# A minibinder against an LRAT domain-containing protein

The target is an LRAT domain-containing protein from Gammaproteobacteria.

Target sequence: MPYRAFLMPIYNTVESIIDGCRNRVAPEIGSVLYCDLAFGYMDHSGIYIGDNKIVHLNRHGKIQVTTPRGFINGGTAIHIYVSCRNGVSIGSYLSAERAISMVGASRRYHVLLNNCHQFSCGCLTGNFDNTDNYLWMLKKRSGEHLRANTWRYWDIDLF

Starting binder sequence: NPLVERIAEMMKPQLKALMNGDDVDLSEMIRQVEAGLREMRASAKTDHDPLLFKLIATAEIYLGVLKAERRARQ

Predicted structure:
């Protein structure tokens, strides 16, 4: 296996640590959220819908409303990161509306493919049959559809 | 945490250069990561910042990848 493919998870983790040293934010309705699971071996994402509620595809393949603590459930996440433009949180009502409309649906969960990002990117793009399986793709779609260019952590007590 | 930010910012351009396939000095990169690890391990004796522990673990993995790549090129 080329060592370059092994470097991407390390790069993503280092980038998130740097962002974790920066300013804190609160999400806006329709902000994209992500955290890392299992000490950074995996990442997870969802869409903020207000009132400290997040819509995500969970590990059982169900699209559900959850809390910040439920979003990181079973993981070792230190922070939840929020889509921002120039360090100020940004979201989309359209993305939140799409997320809400999907609550209660079921999808296959692929731990190696990070299907949660497919859901999150579907909310951004309107196409839930995508292959946006990686954190860098989530960040790219967030730039394209929200004009997000930075990520900052949510100022909330998770423990 | 300025130490965590400084070491992470040192590692990021190394990772980017490696991912881009740039011609790099692996021995210098290893030396820099080892120096950063020593500094972070020393700080960890009194500083319980979770980001510090996470960066230590990440840097240890990265160091292993660097050393394996240097050996493969010999």
């Amino acid at each position: 296996m080329p060592y370059r493919a092994f470097l991407m998870p390390i790069y993503n983790t280092v980038e998130s640590i740097i962002d974790g040293c920066r300013n804190r934010v609160a999400p806006e309705i329709g902000s994209v959220l992500y955290c890392d699971l299992a000490f950074g071996y995996m990442d997870h994402s969802g869409i903020y819908i207000g009132d400290n509620k997040i819509v995500h595809l969970n590990r059982h393949g169900k699209i559900q409303v959850t809390t910040p603590r439920g979003f990181i459930n079973g993981g070792t996440a230190i922070h939840i990161y929020v889509s921002c433009r120039n360090g100020v949180s940004i979201g989309s009502y359209l993305s939140a509306e799409r997320a809400i409309s999907m609550v209660g649906a079921s999808r296959r969960y692929h731990v190696l493919l990070n299907n949660c990002h497919q859901f999150s990117c579907g909310c951004l793009t309107g196409n839930f049959d995508n292959t946006d399986n990686y954190l860098w793709m989530l960040k790219k779609r967030s730039g394209e559809h929200l004009r997000a260019n930075t990520w900052r952590y949510w100022d909330i007590d998770l423990f | 945490n300025p130490l965590v930010e400084r070491i992470a910012e040192m590692m990021k351009p190394q990772l980017k250069a490696l991912m881009n396939g740039d011609d790099v000095d692996l021995s210098e990169m290893i030396r820099q990561v080892e120096a950063g690890l020593r500094e972070m391990r020393a700080s960890a004796k009194t500083d319980h910042d979770p980001l510090l522990f996470k960066l230590i673990a990440t840097a240890e993995i990265y160091l292993g990848v660097l050393k394996a790549e240097r050996r493969a090129r010999q």

All structures and binding effects described here are computed predictions, not measurements.

## Round 1: L to R at positions 15 and 51

The binder's L15, in helix 1, rests against target L7, I10, Y11 and V14. Its L51, in helix 3, meets target I17, G20, I78 and H79.

With arginine at both positions, the predicted interaction loses much of its strength against the starting design, which remains the reference. No reliable bound arrangement emerges. Placing charges against largely nonpolar surfaces is the likely cost, though either mutation could be responsible.

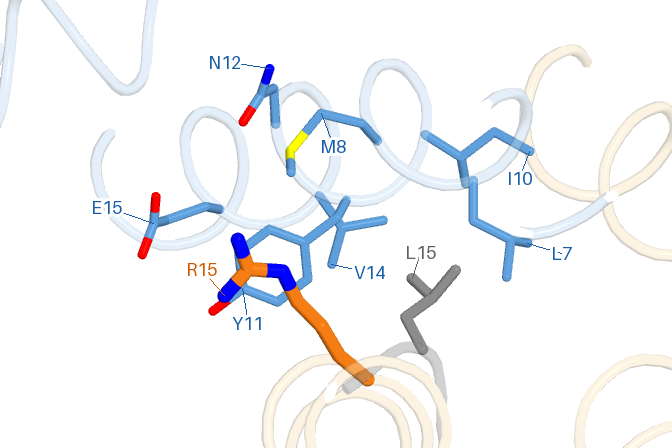
L to R at position 15, overlaid on the earlier pose near target L7, I10, Y11 and V14, with the old side chain gray, the new one orange and target residues blue. Only one of the repeated predictions is pictured each time, with dashes for its possible hydrogen bonds; the text follows the consensus of the predictions, so the two can differ.

## Round 2: L to I at position 18

The binder's L18, in helix 1, touches target Y3 and L7. In a word, the prediction for isoleucine is neutral, and the reference stands. I18 keeps both partners, and binder A57 picks up target F39. The two hydrophobic isomers appear interchangeable here.

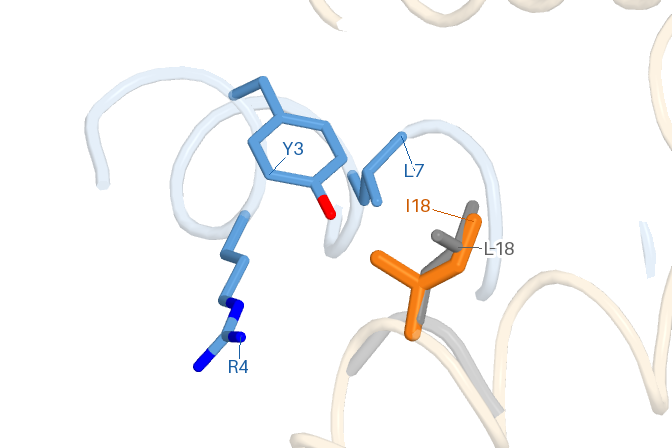
L to I at position 18, beside target Y3, R4 and L7.

## Round 3: P to R at position 50, A to F at position 68

In binder helix 3, P50 lies against target I78, while A68 has no lasting target contact.

This form of the binder is predicted to grip more tightly and becomes the reference. R50 retains target I78 and reaches F159, F68 finds no steady partner, and binder M11 now meets target V14. Arginine's longer reach or the removal of a helical proline may help, but the two mutations' effects are not separated.

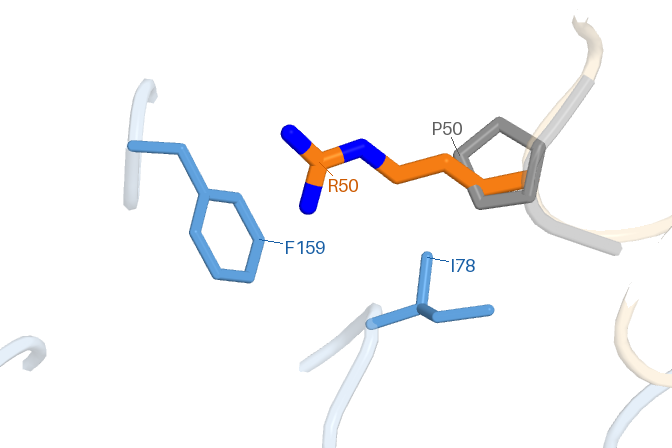
P to R at position 50, beside target I78 and F159.

## Round 4: L to D at position 51, E to M at position 69

In helix 3, binder L51 covers target I17, G20 and I78, and binder E69 touches target Y3.

The modelled interaction is far weaker, so neither mutation is kept. M69 still meets target Y3, but D51 leaves the leucine's patch and only grazes target Y153. Binder V4 and K54 also lose target C21 and I78, respectively. A short, charged side chain on a hydrophobic patch is the likelier cause.

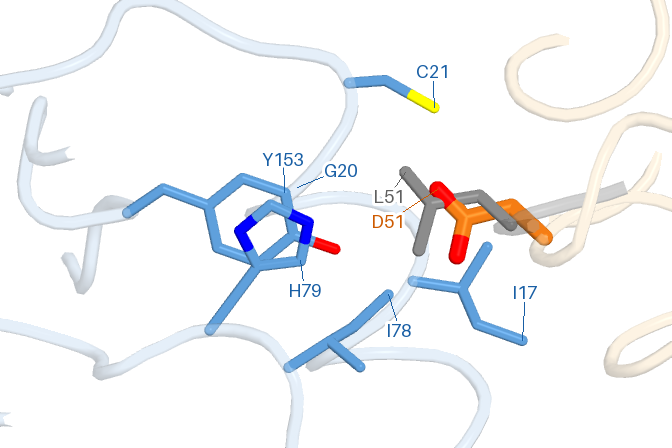
L to D at position 51, with target I17, G20, I78 and Y153.

## Round 5: L to W at position 15, L to N at position 18

Both binder leucines lie in helix 1 against target L7, and the one at position 15 also meets target I10, Y11 and V14. The predicted verdict is much worse, and the pair is dropped.

W15 hydrogen-bonds to the backbone of target L7 and touches M8 and Y11, but gives up I10 and V14. N18 hydrogen-bonds to target Y3. Binder K12 loses its salt bridge to target E15, and binder M19 trades target M8 and Y11 for R4. The bulky indole may displace its neighbours at a cost that the new hydrogen bonds cannot repay.

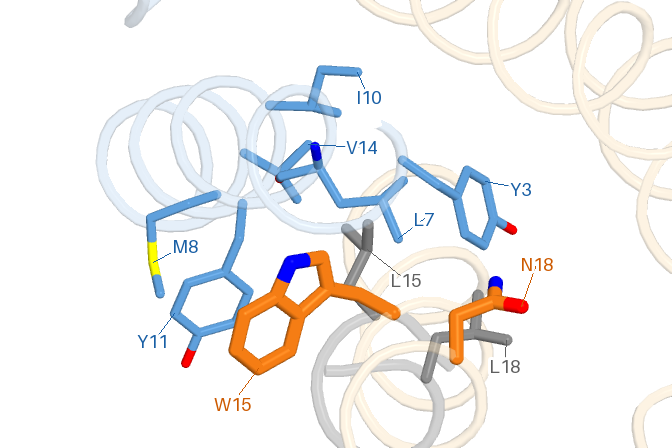
L to W at position 15 and L to N at position 18, among target Y3, L7, M8, I10, Y11 and V14.

## Round 6: R to H at position 50, Y to H at position 62

Along binder helix 3, R50 contacts target I78 and F159, and Y62 lies over target L7 and I10.

The double-histidine form is expected to hold less tightly and is set aside. H50 keeps target I78 and exchanges F159 for a hydrogen bond to Y153, while H62 merely brushes target I10. Binder L51 and K54 both lose target I78. Reduced nonpolar packing, from either mutation, plausibly explains the decline.

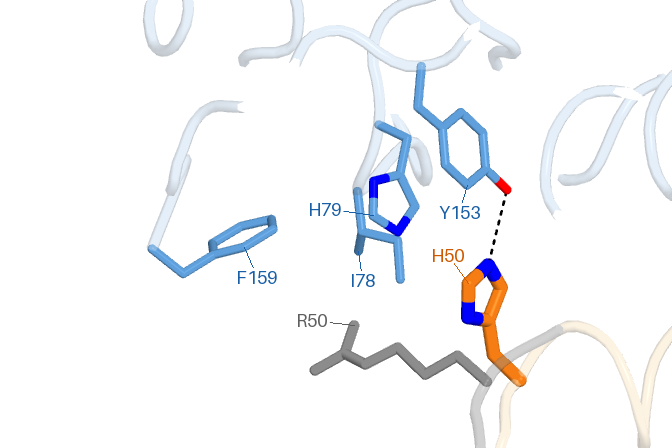
R to H at position 50, with target I78, H79, Y153 and F159.

## Round 7: K to H at position 54, E to K at position 69

The binder's K54, in helix 3, forms a salt bridge with target D36 and lies along I17, F39 and I78. Binder E69 touches target Y3.

The computed interaction loses strength, leaving the reference unchanged. H54 meets target T13, I17 and I78 but makes no salt bridge, while K69 stays on target Y3. Histidine, shorter and mostly uncharged, is probably a poor partner for the target's aspartate, although the charge reversal at position 69 may contribute.

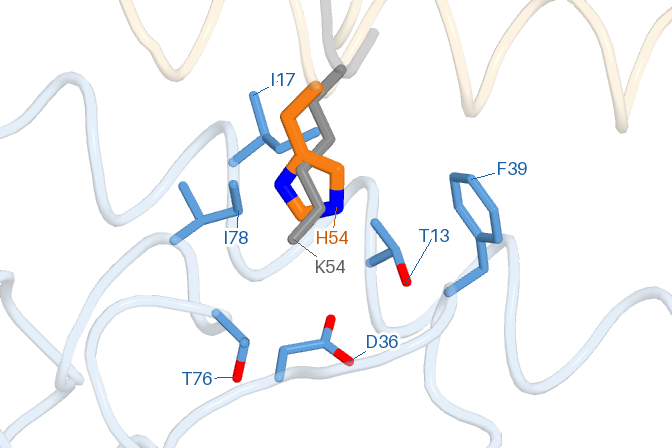
K to H at position 54, near target T13, I17, D36, F39 and I78.

## Round 8: I to R at position 61, E to M at position 69

In binder helix 3, I61 touches only target I10, and E69 only target Y3. In a word, the prediction is better, and both mutations enter the reference.

R61 keeps target I10, adds Y41 and hydrogen-bonds to the backbone of F39. M69 remains on target Y3, and binder V65 gains target L7. The contacts suggest that arginine helps by pairing a nonpolar stem with a hydrogen-bonding tip, but this round does not isolate it.

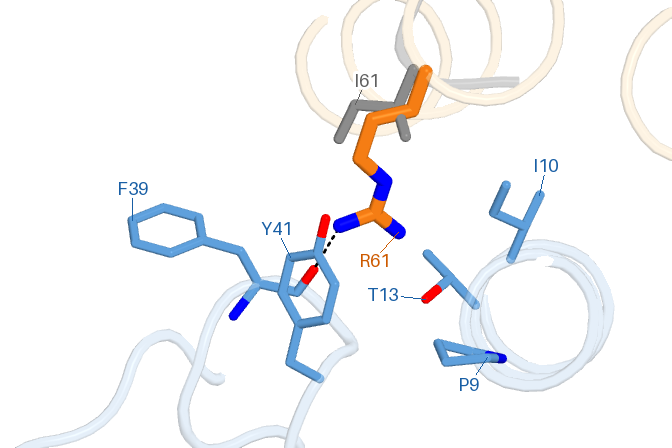
I to R at position 61, near target I10, F39 and Y41.

## Round 9: A to Q at position 72

The binder's A72, near the end of helix 3, only skims target Y3. The glutamine form is predicted to grip about as tightly and is not adopted. Q72 makes the same glancing contact, which suggests a position too peripheral for extra length to matter.

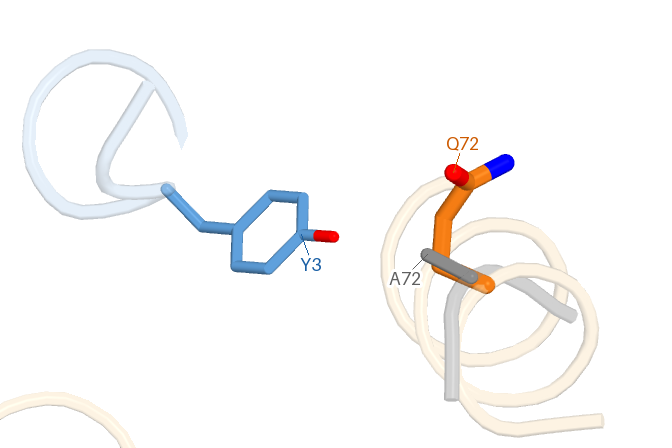
A to Q at position 72, beside target Y3.

## Round 10: E to R at position 9, L to V at position 55

Binder E9, in helix 1, touches target I18 and forms a salt bridge with R22. Binder L55, in helix 3, rests on target I17.

The predicted interaction weakens sharply, and the reference holds. R9 keeps target I18 but puts a positive charge beside R22. V55 still reaches target I17, while binder M11, K12 and K54 lose packing against target V14, E15 and T13, respectively. Repulsion in place of attraction is a likely cause, though valine is also smaller than leucine and less suited to a helix.

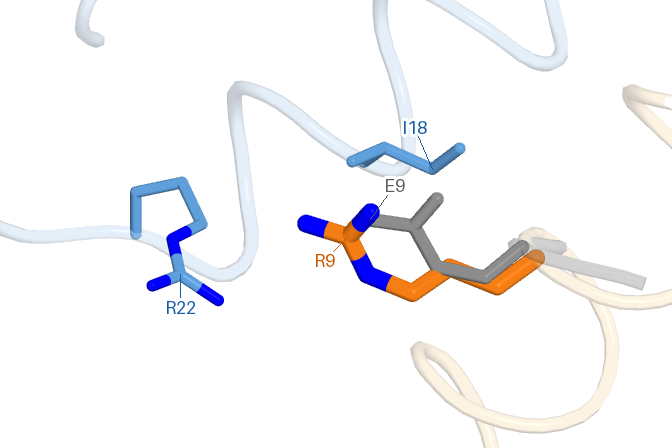
E to R at position 9, beside target I18 and R22.

## Round 11: K to R at position 54

In the current reference, binder K54 extends from helix 3 across target T13, I17 and I78 to pair with D36. The computed verdict on arginine is better, and this variant becomes the reference.

R54 preserves all of those contacts, adds target F39 and hydrogen-bonds to the backbone of T76. The gain belongs to this single mutation, probably because the broad guanidinium group can sustain the salt bridge while donating a further hydrogen bond.

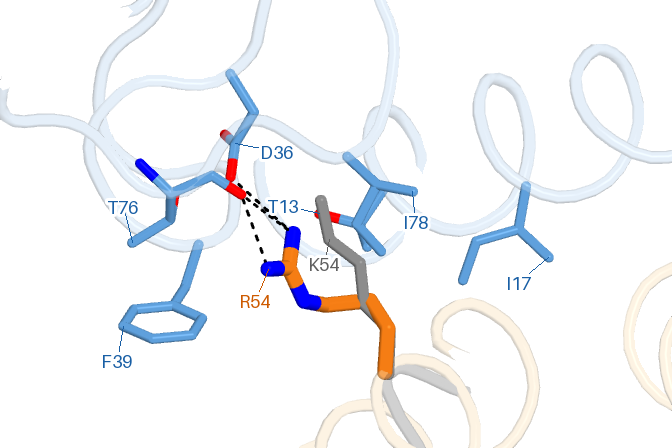
K to R at position 54, among target T13, I17, D36, F39, T76 and I78.

## Round 12: L to A at position 15, F to A at position 68

Binder L15, in helix 1, contacts target I10, Y11 and V14. Binder F68, in helix 3, by now leans on target Y3.

The double-alanine form is modelled as holding about as tightly, and the reference stays. A15 retains only target Y11, A68 scarcely reaches target Y3, and binder R61 loses target Y41. The contacts do not explain why these losses cost so little. Position 15 may tolerate shrinkage better than added bulk or charge.

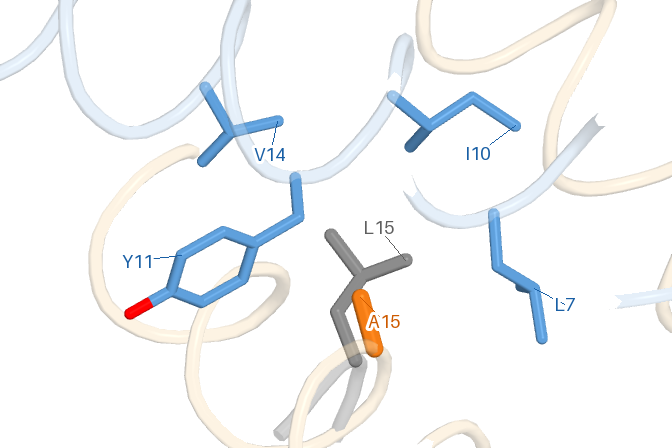
L to A at position 15, with target L7, I10, Y11 and V14.

## Round 13: R to L at position 50

The binder's R50, in helix 3, spans target I78 and F159. With leucine, the predicted interaction roughly keeps its strength, and the reference retains arginine. L50 touches only target I78, so neither the positive charge nor the contact with target F159 seems essential.

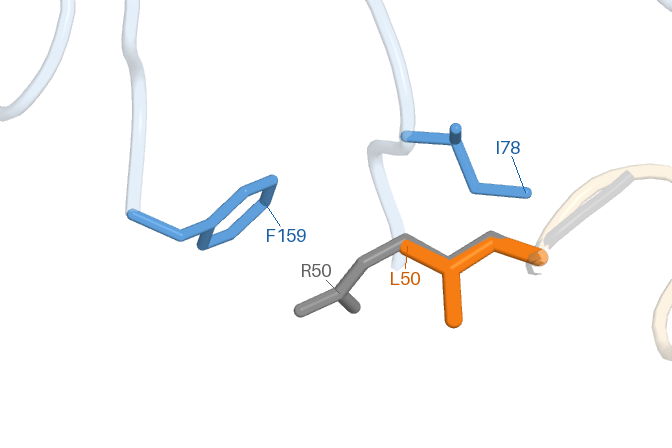
R to L at position 50, beside target I78 and F159.

## Round 14: A to E at position 42, M to E at position 69

Binder A42, in helix 2, has no steady target partner, and binder M69, in helix 3, meets target Y3. The prediction comes out neutral, and neither mutation is carried forward.

E42 likewise makes no lasting contact, E69 keeps target Y3, and binder F68 loses it. Since restoring glutamate costs little here, the gain in round 8 more probably comes from R61.

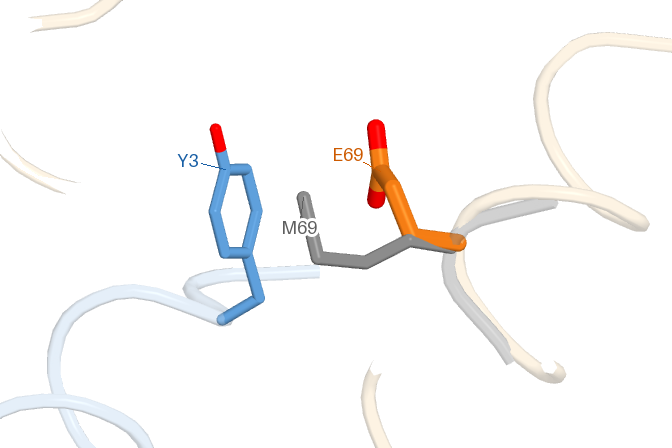
M to E at position 69, beside target Y3.

## Round 15: E to V at position 5, R to Y at position 61

Binder E5, in helix 1, touches target C21 and forms a salt bridge with R22. Binder R61, in helix 3, contacts target I10 and Y41 and bonds to the F39 backbone.

This form is predicted to grip far less tightly and is discarded. V5 keeps target C21 but cannot form the salt bridge. Y61 stays against target I10 and Y41, hydrogen-bonding to Y41 instead of F39. Binder M11, T58 and V65 also lose contacts. Either lost polar link could underlie the drop.

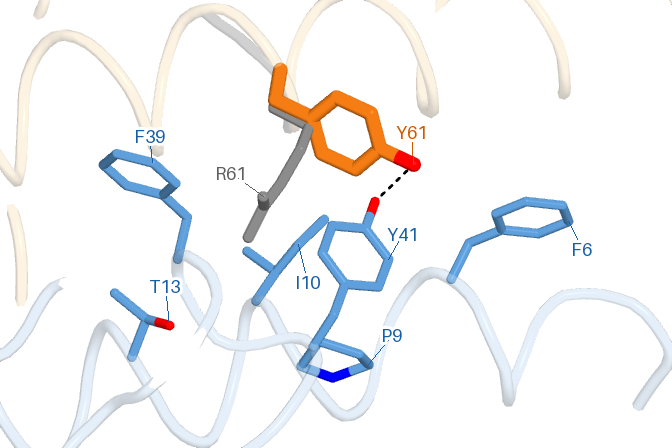
R to Y at position 61, near target I10, F39 and Y41.

## Round 16: G to I at position 21, L to I at position 55

Binder G21 sits in a loop without steady target contact, and binder L55, in helix 3, lies against target I17.

The computed interaction falls far below the reference, which is retained. No dependable bound arrangement is found, so contacts offer no explanation. The loop may need glycine's flexibility, or position 55 may resist β-branched side chains, which would also fit round 10.

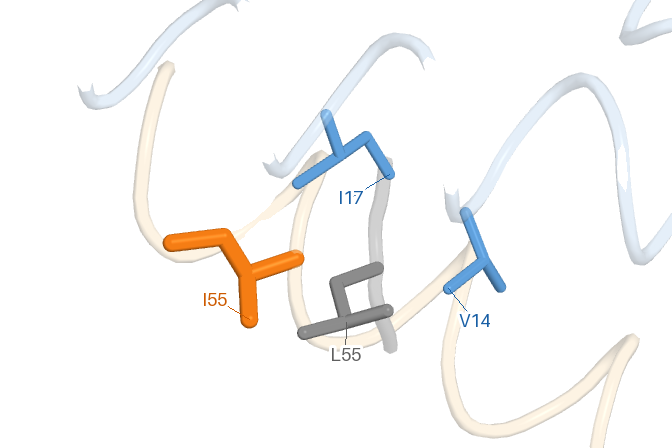
L to I at position 55, overlaid on the earlier pose near target V14 and I17.

## The final design

The best design is the reference from round 11, predicted to bind far better than the start. It carries P to R at position 50, K to R at position 54, I to R at position 61, A to F at position 68 and E to M at position 69.

Final binder sequence: NPLVERIAEMMKPQLKALMNGDDVDLSEMIRQVEAGLREMRASAKTDHDRLLFRLIATAERYLGVLKFMRRARQ

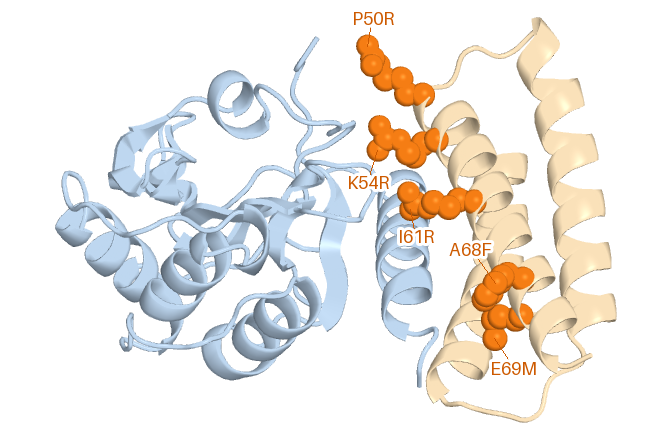
The final complex, with the target pale blue, the binder pale orange and side chains that differ from the start as orange spheres.

## What this target wants from a binder

The predictions favor a hydrophobic face, formed by binder helices 1 and 3, against target L7, I10, Y11, V14, I17 and I78. They support keeping leucine at binder positions 51 and 55, tyrosine at 62, leucine or isoleucine at 18, and a small or medium nonpolar residue at 15.

Around that face, they favor matched charges and hydrogen bonds to the target backbone. Arginine at binder position 54, engaging target D36 and T76, has the most direct support. Arginine at 61, reaching target F39, and glutamates at 5 and 9, facing target R22, rest on paired mutations. Position 50 accepts arginine or leucine, and positions 42, 68, 69 and 72 appear comparatively permissive.

The predictions disfavor variants with charge at binder position 51, arginine or tryptophan at 15, asparagine at 18, histidine at 54 or 62, tyrosine at 61, β-branching at 55, isoleucine at 21, or loss of either glutamate facing target R22. Each of these cautions comes from a double mutation, so the individual costs remain inferred.